Interviewer: The target is a bacterial DUF5615 domain-containing protein, with this sequence: MRYYLDEDLSPLAAQTARAHGVDATCSHECGRNGASDDAQLAFAAAEGRVMVTRNARDYCRFTEEFQRLGLPHAGLLLVPPSLPNDAPWRIGLALVQYDRAHPQGMAPYMVDYLRPPTAEK

The starting nanobody, numbered sequentially along its chain, is: QVQLQESGGGLVQPGGSLRLSCAASGLIDSIYLMSWYRQAPGKERELVATTNASGSRIQYADSVKGRFTISRDNAKNTVSLQMNSLKPEDTAVYYCNLFAVRSGRPLEYWGQGTQVTVSS

Modelled complex:
Amino acid sequence: MRYYLDEDLSPLAAQTARAHGVDATCSHECGRNGASDDAQLAFAAAEGRVMVTRNARDYCRFTEEFQRLGLPHAGLLLVPPSLPNDAPWRIGLALVQYDRAHPQGMAPYMVDYLRPPTAEK
Amino acid sequence: QVQLQESGGGLVQPGGSLRLSCAASGLIDSIYLMSWYRQAPGKERELVATTNASGSRIQYADSVKGRFTISRDNAKNTVSLQMNSLKPEDTAVYYCNLFAVRSGRPLEYWGQGTQVTVSS
Repeated sequence: MRYYLDEDLSPLAAQTARAHGVDATCSHECGRNGASDDAQLAFAAAEGRVMVTRNARDYCRFTEEFQRLGLPHAGLLLVPPSLPNDAPWRIGLALVQYDRAHPQGMAPYMVDYLRPPTAEK
Repeated sequence: QVQLQESGGGLVQPGGSLRLSCAASGLIDSIYLMSWYRQAPGKERELVATTNASGSRIQYADSVKGRFTISRDNAKNTVSLQMNSLKPEDTAVYYCNLFAVRSGRPLEYWGQGTQVTVSS
């Protein structure tokens, strides 16, 4: 799978995932900071990337709207409170763990949570 | 091929008004987001306003709330930005942006930009 991290997540999370062979990028690296949340979701879908965010309320609402309207959506992956922003490499490792556990990818409009990584590397 | 044609820019005095228009051609039926961005010299591009397909959800940058109004004409595939109470700080190139589906593929399109200059 390919992933897109929103503005609230550190670029280091995407960099850590890439260091482990996972195709991840973020709003910071794509120059998309300040775009609205639905524009961020639309961009992720246009790039064939799973949207990765901490903002469950807004992105779950937009996911329901996109599904209702038949708009493209490559999946939504939520960062839980157990993965805080002060350890962004752990968010990257959690993403690697998720990617390896899901070789068939996410269904359109699927919503799931990252889990804390079992590896500390 | 989808093409975006922007118009309505120009030079205006502070406190004046302009109306920008962006007409999309060659589109198939599924435009779902239309936005205006702007870029001032030496600054990064920033979101000004966005609307979804139905017009039921509209968002503005804090710096333009109450002064700018985004609207959509679905029959003409046109999005407009009414800009009132213009300030020198609004001087920028304004870009139309849209997200559409074509042949089952989601696509993003950008206009070429239109200059807005607010100066006495």

Designer: Every structure and every statement about binding here comes from computation, with no experimental measurement behind it.

Interviewer: The first candidate makes Thr50Tyr and Arg57Asn, both in the nanobody's CDR2. What happens?

Designer: It is predicted to bind more weakly than the starting design, which remains the current lead. Thr50 only grazes the target's Ser36, but Arg57 forms salt bridges with the target's Asp38 and Glu65 and rests against Asp38 and Phe62. The candidate has no reliable pose. Short, neutral asparagine cannot replace those salt bridges, a plausible cause, though the bulky tyrosine may contribute.

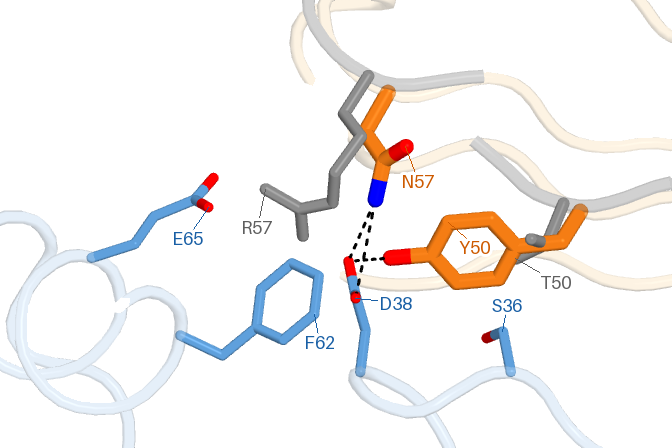
Arg57Asn and Thr50Tyr near the target's Ser36, Asp38, Phe62 and Glu65, with old side chains in gray, new ones in orange and target residues in blue. These views use one predicted model apiece and draw its polar contacts as dashes; the description keeps to bonds found in a majority of the models.

Interviewer: What about Tyr32Phe, in CDR1?

Designer: The modelled interaction gets weaker. Tyr32 lies against a hydrophobic patch made of the target's Ala42, Phe66, Leu71 and Pro72. Phenylalanine keeps the ring, yet no convincing complex emerges. That suggests the hydroxyl matters, although these contacts don't show why.

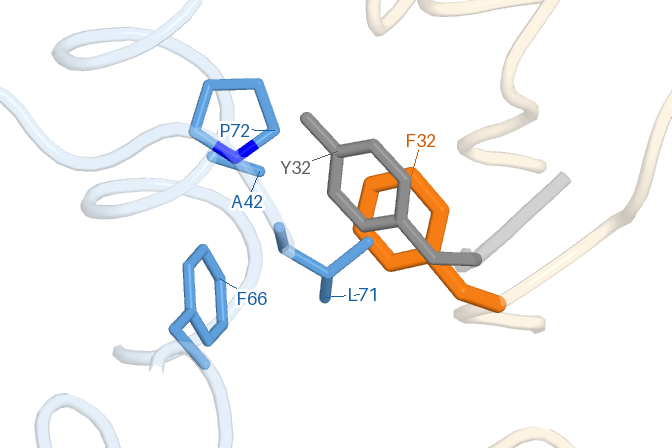
Tyr32Phe beside the target's Ala42, Phe66, Leu71 and Pro72.

Interviewer: And next door, Leu33Ile?

Designer: That edit is expected to hurt. Leu33 sits against the target's helical Asp38 and Ala39, and with isoleucine the binder's placement becomes uncertain. Isoleucine is just as hydrophobic but branches closer to the backbone, so shape may matter here.

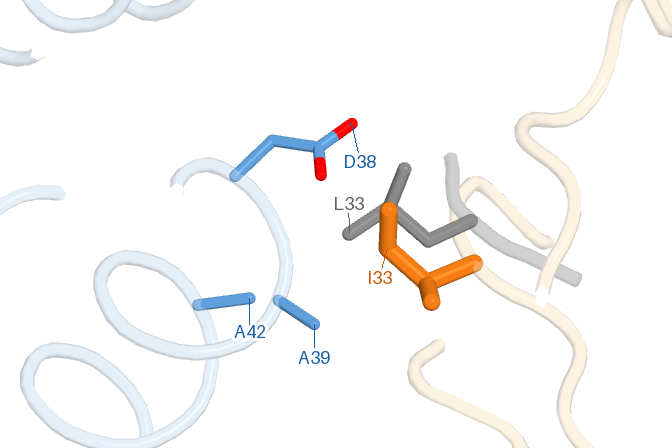
Leu33Ile near the target's Asp38, Ala39 and Ala42.

Interviewer: Suppose Tyr32Phe comes together with Leu33Ala.

Designer: The pair is predicted to diminish binding, again without a dependable pose. Alanine gives up most of the side chain that meets the target's Asp38 and Ala39. But Tyr32Phe is already unfavorable alone, so alanine's share is unclear.

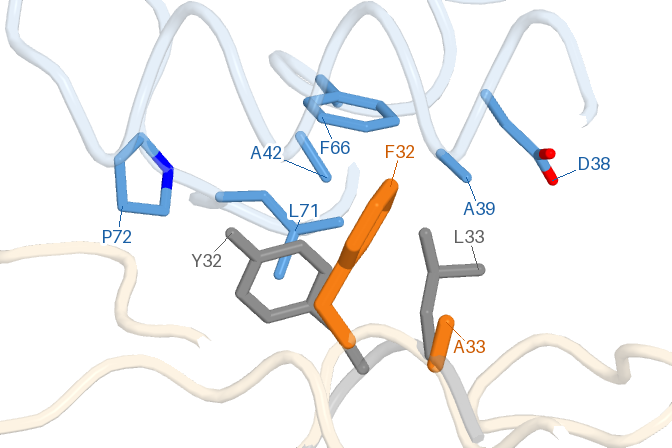
Tyr32Phe and Leu33Ala laid onto the earlier design's pose, near the target's Asp38, Ala39, Ala42 and Phe66.

Interviewer: How do Ser54Asp in CDR2 and Ser103Arg in CDR3 fare?

Designer: Together they are predicted to boost binding, and this candidate becomes the current lead. Neither position makes lasting contact with the target before or after, so the contacts don't explain the gain. The new charges could affect loop shape or longer-range electrostatics, but neither edit can be credited alone.

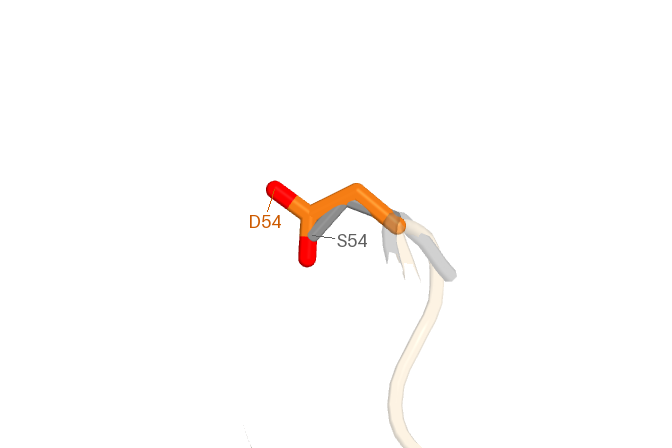
Ser54Asp, with no target residue close enough to be drawn.

Interviewer: On that background, what do Asn52Gly in CDR2 and Glu108Met in CDR3 do?

Designer: The modelled interaction gets much weaker, so both are discarded. Asn52 only brushes the target's Glu65, whereas Glu108 makes a salt bridge with the target's loop residue Arg32. The candidate has no well-defined pose. Methionine removes the charge needed for that bridge, and glycine may loosen CDR2; either could be responsible.

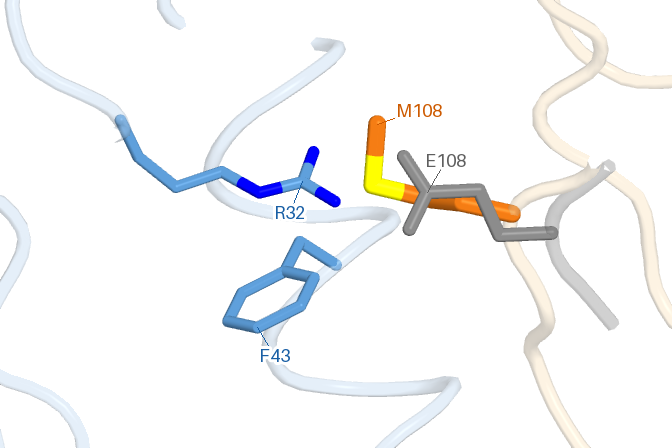
Glu108Met laid onto the earlier design's pose, near the target's Arg32 and Phe43.

Interviewer: What comes of Ser30Asn, in CDR1?

Designer: It is predicted to be harmless but no real help, and the current lead stays. Ser30 has no stable contact, and the slightly longer asparagine just reaches the target's Leu71. A polar amide grazing a hydrophobic side chain probably offers little.

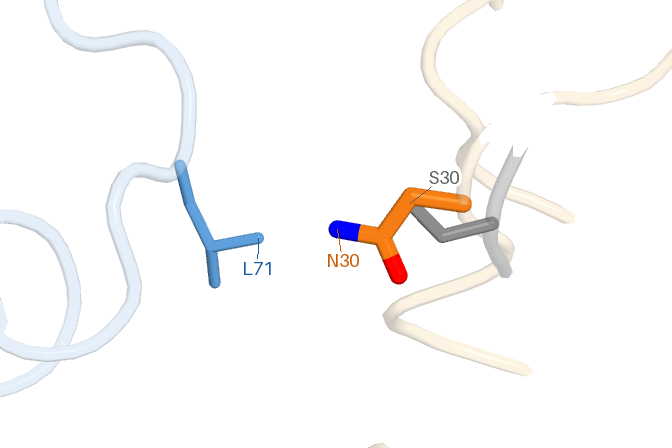
Ser30Asn beside the target's Leu71.

Interviewer: Now take Leu33His in CDR1 with Pro106Gly in CDR3.

Designer: Predicted binding is about the same, so the current lead is kept, but the nanobody docks differently. Leu33 lies on the target's Asp38 and Ala39, while His33 hydrogen-bonds to the target's Ser10 and nestles against Ser10, Leu12 and Pro88. Pro106 covers the target's Ala45, Ala46 and Pro72, while Gly106 only skims Glu7, Asp8, His28 and Asn33. Since the pose changes, this doesn't show that the original site tolerates either edit.

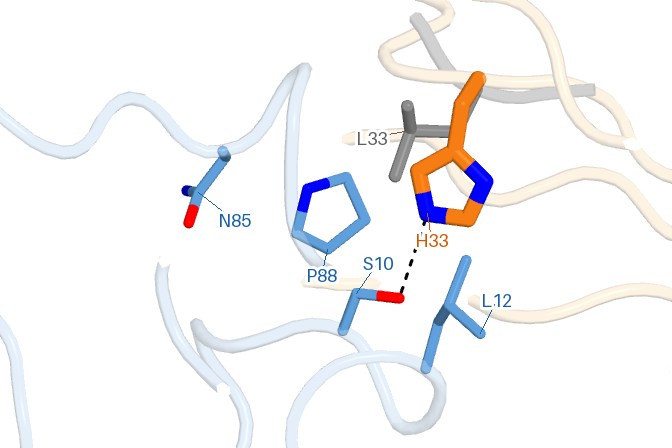
Leu33His, with the old binder laid onto the new pose, near the target's Ser10, Leu12, Asn85 and Pro88.

Interviewer: What if the edit at that CDR3 position is Pro106Phe?

Designer: This candidate is predicted to bind much more tightly and becomes the current lead. Phenylalanine keeps proline's contacts with the target's Ala45, Ala46 and Pro72 and extends to Ala42, Phe66 and Leu71. The small alanines leave room on the helix, and the ring probably pays off by burying more of this hydrophobic surface. Elsewhere, the binder's Tyr32 gains packing against the target's Asp38 and a hydrogen bond to Glu65. The binder's Arg57 stops packing against Asp38 but keeps its salt bridges.

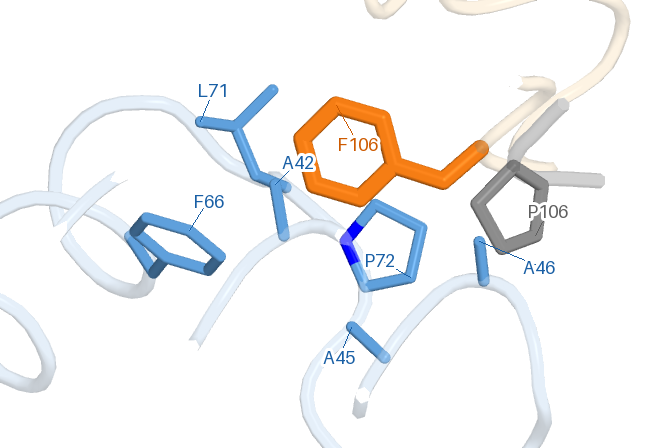
Pro106Phe among the target's Ala42, Ala45, Ala46, Phe66, Leu71 and Pro72.

Interviewer: With Phe106 in place, how about Tyr32Trp in CDR1 and Arg57Tyr in CDR2?

Designer: They are predicted to be very harmful, and no trustworthy pose remains. In the current lead, Tyr32 fits among the target's Asp38, Ala42, Glu65, Phe66, Leu69 and Leu71, hydrogen-bonding to Glu65. Tryptophan is bulkier and lacks the hydroxyl. Tyrosine at 57 could in principle still meet the target's Phe62, but cannot form salt bridges with Asp38 and Glu65. Both edits may contribute.

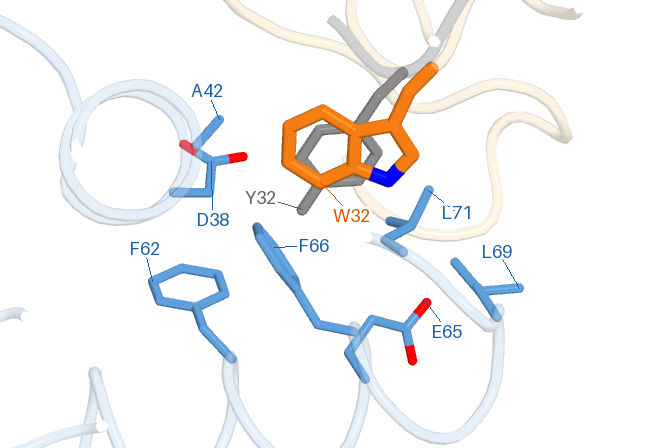
Tyr32Trp near the target's Asp38, Ala42, Glu65, Phe66, Leu69 and Leu71.

Interviewer: Next come Asn52Thr in CDR2 and Val101Thr in CDR3.

Designer: The modelled interaction gets stronger, and both edits are carried into the current lead. Asn52 has no persistent contact by this stage, and Thr52 lightly touches the target's Asp38. Thr101 grazes the target's Leu71 just as valine does, while the binder's Phe106 loses its packing against the target's Phe66. These small changes don't account for the gain or show which edit supplies it.

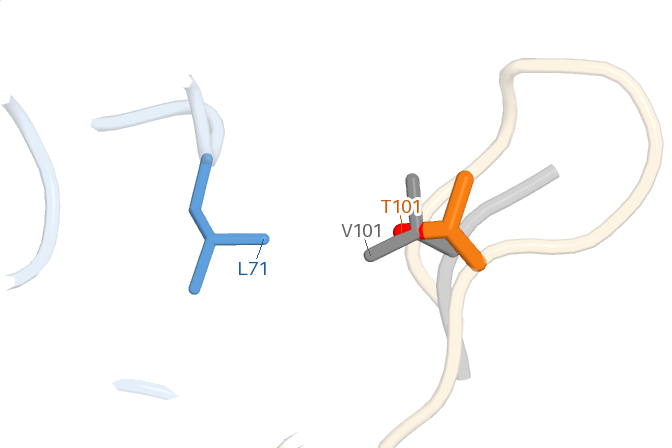
Val101Thr beside the target's Leu71.

Interviewer: What follows from Thr52Ala and Arg57Lys, both in CDR2?

Designer: The candidate is predicted to bind more weakly and is set aside. Ala52 loses the faint touch on the target's Asp38. Lys57 keeps the salt bridge with the target's Glu65, but loses the one with Asp38 and the packing against Phe62. The binder's Phe106 regains the target's Phe66, which isn't enough. Arginine's broad, flat tip may span the acidic pair better than lysine's amine, though the alanine edit clouds the comparison.

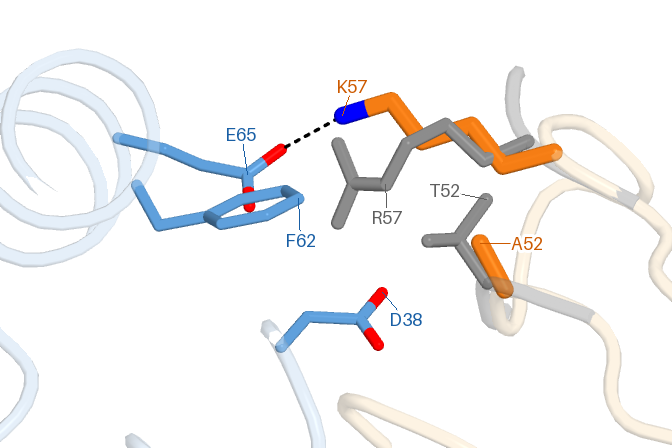
Arg57Lys and Thr52Ala near the target's Asp38, Phe62 and Glu65.

Interviewer: Back in CDR1, what about Tyr32Glu with Leu33Tyr?

Designer: These are expected to hurt badly, and the model cannot place the binder with confidence. Glutamate removes the ring from the target's hydrophobic patch and would bring negative charge near the target's Asp38 and Glu65. Tyrosine at 33 may be too large for leucine's spot against Asp38 and Ala39. Their effects can't be separated.

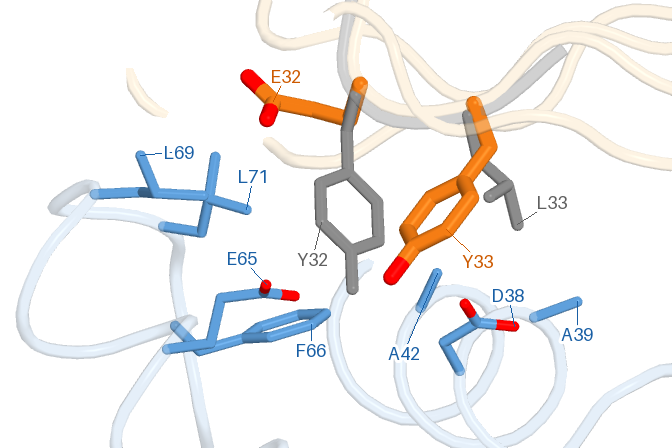
Tyr32Glu and Leu33Tyr laid onto the earlier design's pose, near the target's Asp38, Ala39, Glu65 and Phe66.

Interviewer: And Leu33Ala in CDR1 with Phe99Leu in CDR3?

Designer: The pair is predicted to diminish binding sharply. Ala33 no longer holds onto the target's Asp38 and Ala39. Phe99 covers the target's Ala39, Ala42 and Phe43, but leucine misses Phe43. The pose shifts: the binder's Tyr32 leaves the target's Ala42 and hydrogen-bonds to Asp38, and framework residues Tyr37 and Leu47 gain packing against the target's Ala35 and Ser36, respectively. Those additions apparently cannot make up for the lost coverage of the helix.

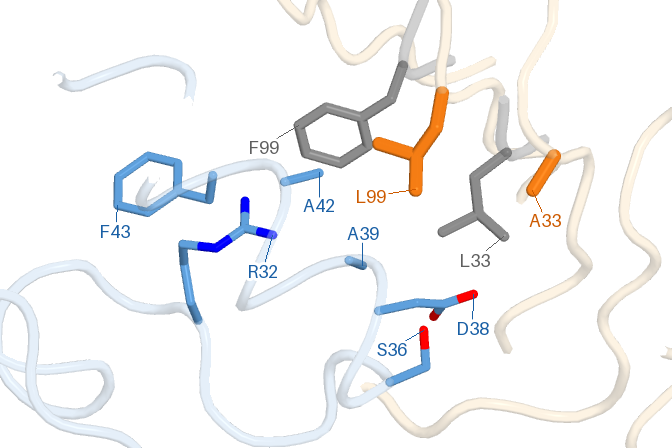
Phe99Leu and Leu33Ala near the target's Asp38, Ala39, Ala42 and Phe43.

Interviewer: How does a candidate with Phe99Tyr and Glu108Lys, both in CDR3, compare?

Designer: It is predicted to bind far more weakly, with no credible pose. Lysine replaces Glu108's salt bridge partner charge with one that would repel the target's Arg32. Tyrosine adds a hydroxyl where Phe99 meets the target's nonpolar Ala39, Ala42 and Phe43. Charge reversal is an obvious suspect, but this candidate doesn't isolate it.

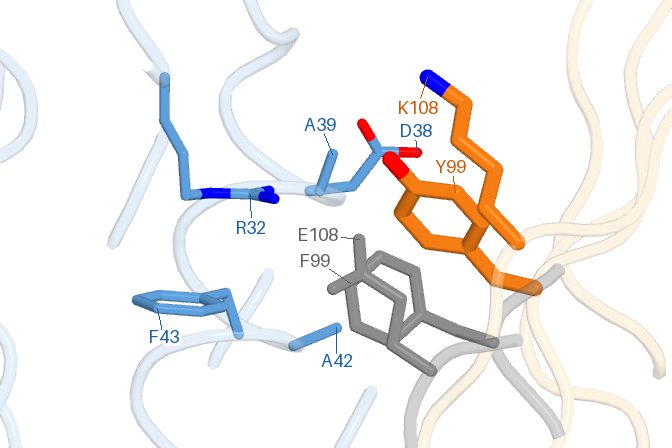
Phe99Tyr and Glu108Lys near the target's Arg32, Ala39, Ala42 and Phe43.

Interviewer: What does Thr52Ser do on its own?

Designer: Predicted binding is essentially unchanged, so Thr52 stays. Serine lacks threonine's methyl group and loses the light contact with the target's Asp38, while the binder's Phe106 picks up the target's Phe66 again. That touch on Asp38 therefore seems dispensable.

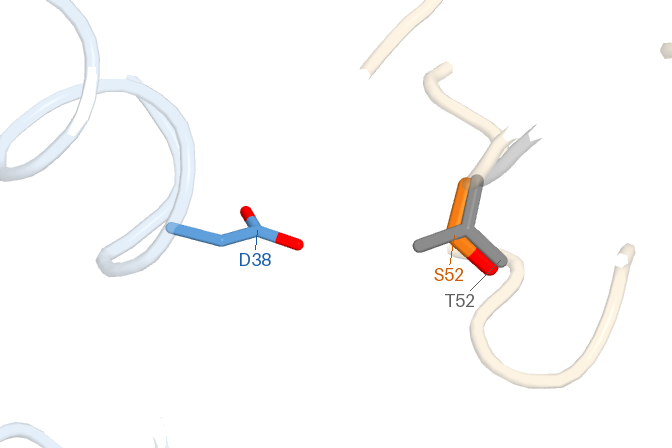
Thr52Ser beside the target's Asp38.

Interviewer: And Thr101Pro, in CDR3?

Designer: It is predicted to be harmful and isn't kept. Proline sits more firmly on the target's Leu71 than threonine does, and the binder's Phe106 regains the target's Phe66, but the binder's Tyr32 loses its packing against Ala42. Proline restricts the backbone and may alter how the loops settle, so a closer local contact need not improve the whole interface.

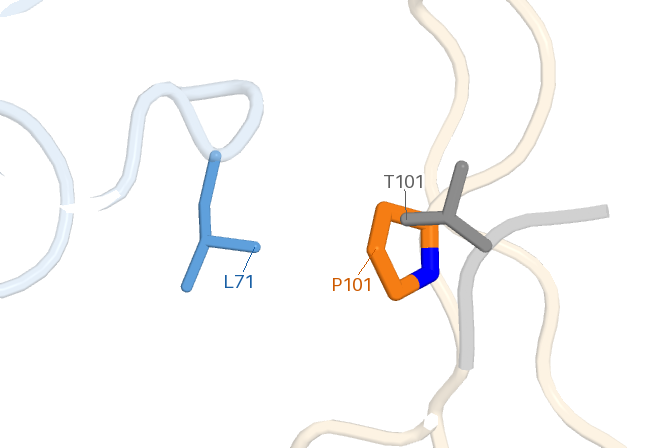
Thr101Pro beside the target's Leu71.

Interviewer: Which design comes out best overall?

Designer: The one carrying Asn52Thr, Ser54Asp, Val101Thr, Ser103Arg and Pro106Phe. It has a confidently modelled interface and is predicted to bind much more tightly than the starting nanobody. Its sequence is: QVQLQESGGGLVQPGGSLRLSCAASGLIDSIYLMSWYRQAPGKERELVATTTADGSRIQYADSVKGRFTISRDNAKNTVSLQMNSLKPEDTAVYYCNLFATRRGRFLEYWGQGTQVTVSS

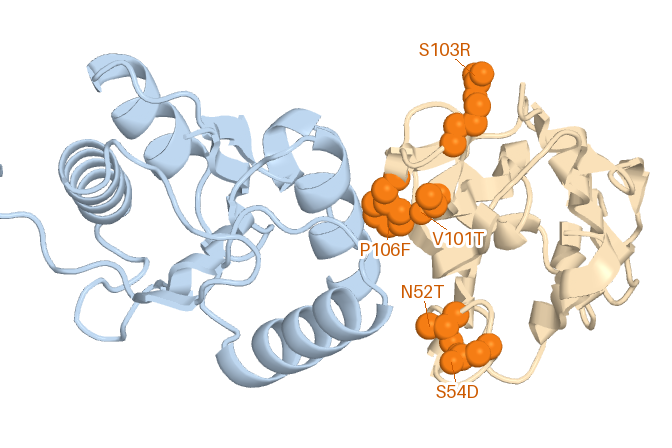
The whole final complex, with the target in pale blue, the binder in pale orange and the side chains that differ from the start as orange spheres.

Interviewer: So what does this target want from a binder?

Designer: The predictions favor aromatic rings on its hydrophobic patch, with complementary charges at the edges. The clearest gain is phenylalanine at binder position 106, over the target's Ala42, Ala45, Ala46, Leu71 and Pro72. Position 32 favors tyrosine, which packs against the target's Phe66, Leu69 and Leu71 and hydrogen-bonds to Glu65. Leu33 and Phe99 cover the target's helix from Asp38 to Phe43. Arg57 pairs with the target's Asp38 and Glu65, and Glu108 with its Arg32.

The predictions discourage even the conservative edits Tyr32Phe and Leu33Ile, as well as proline at 101. Shrinking positions 33 and 99, replacing Arg57, or removing the negative charge at 108 also looks unfavorable, though that evidence comes from paired edits. Peripheral positions such as 30 and 52 appear to accept some small polar alternatives.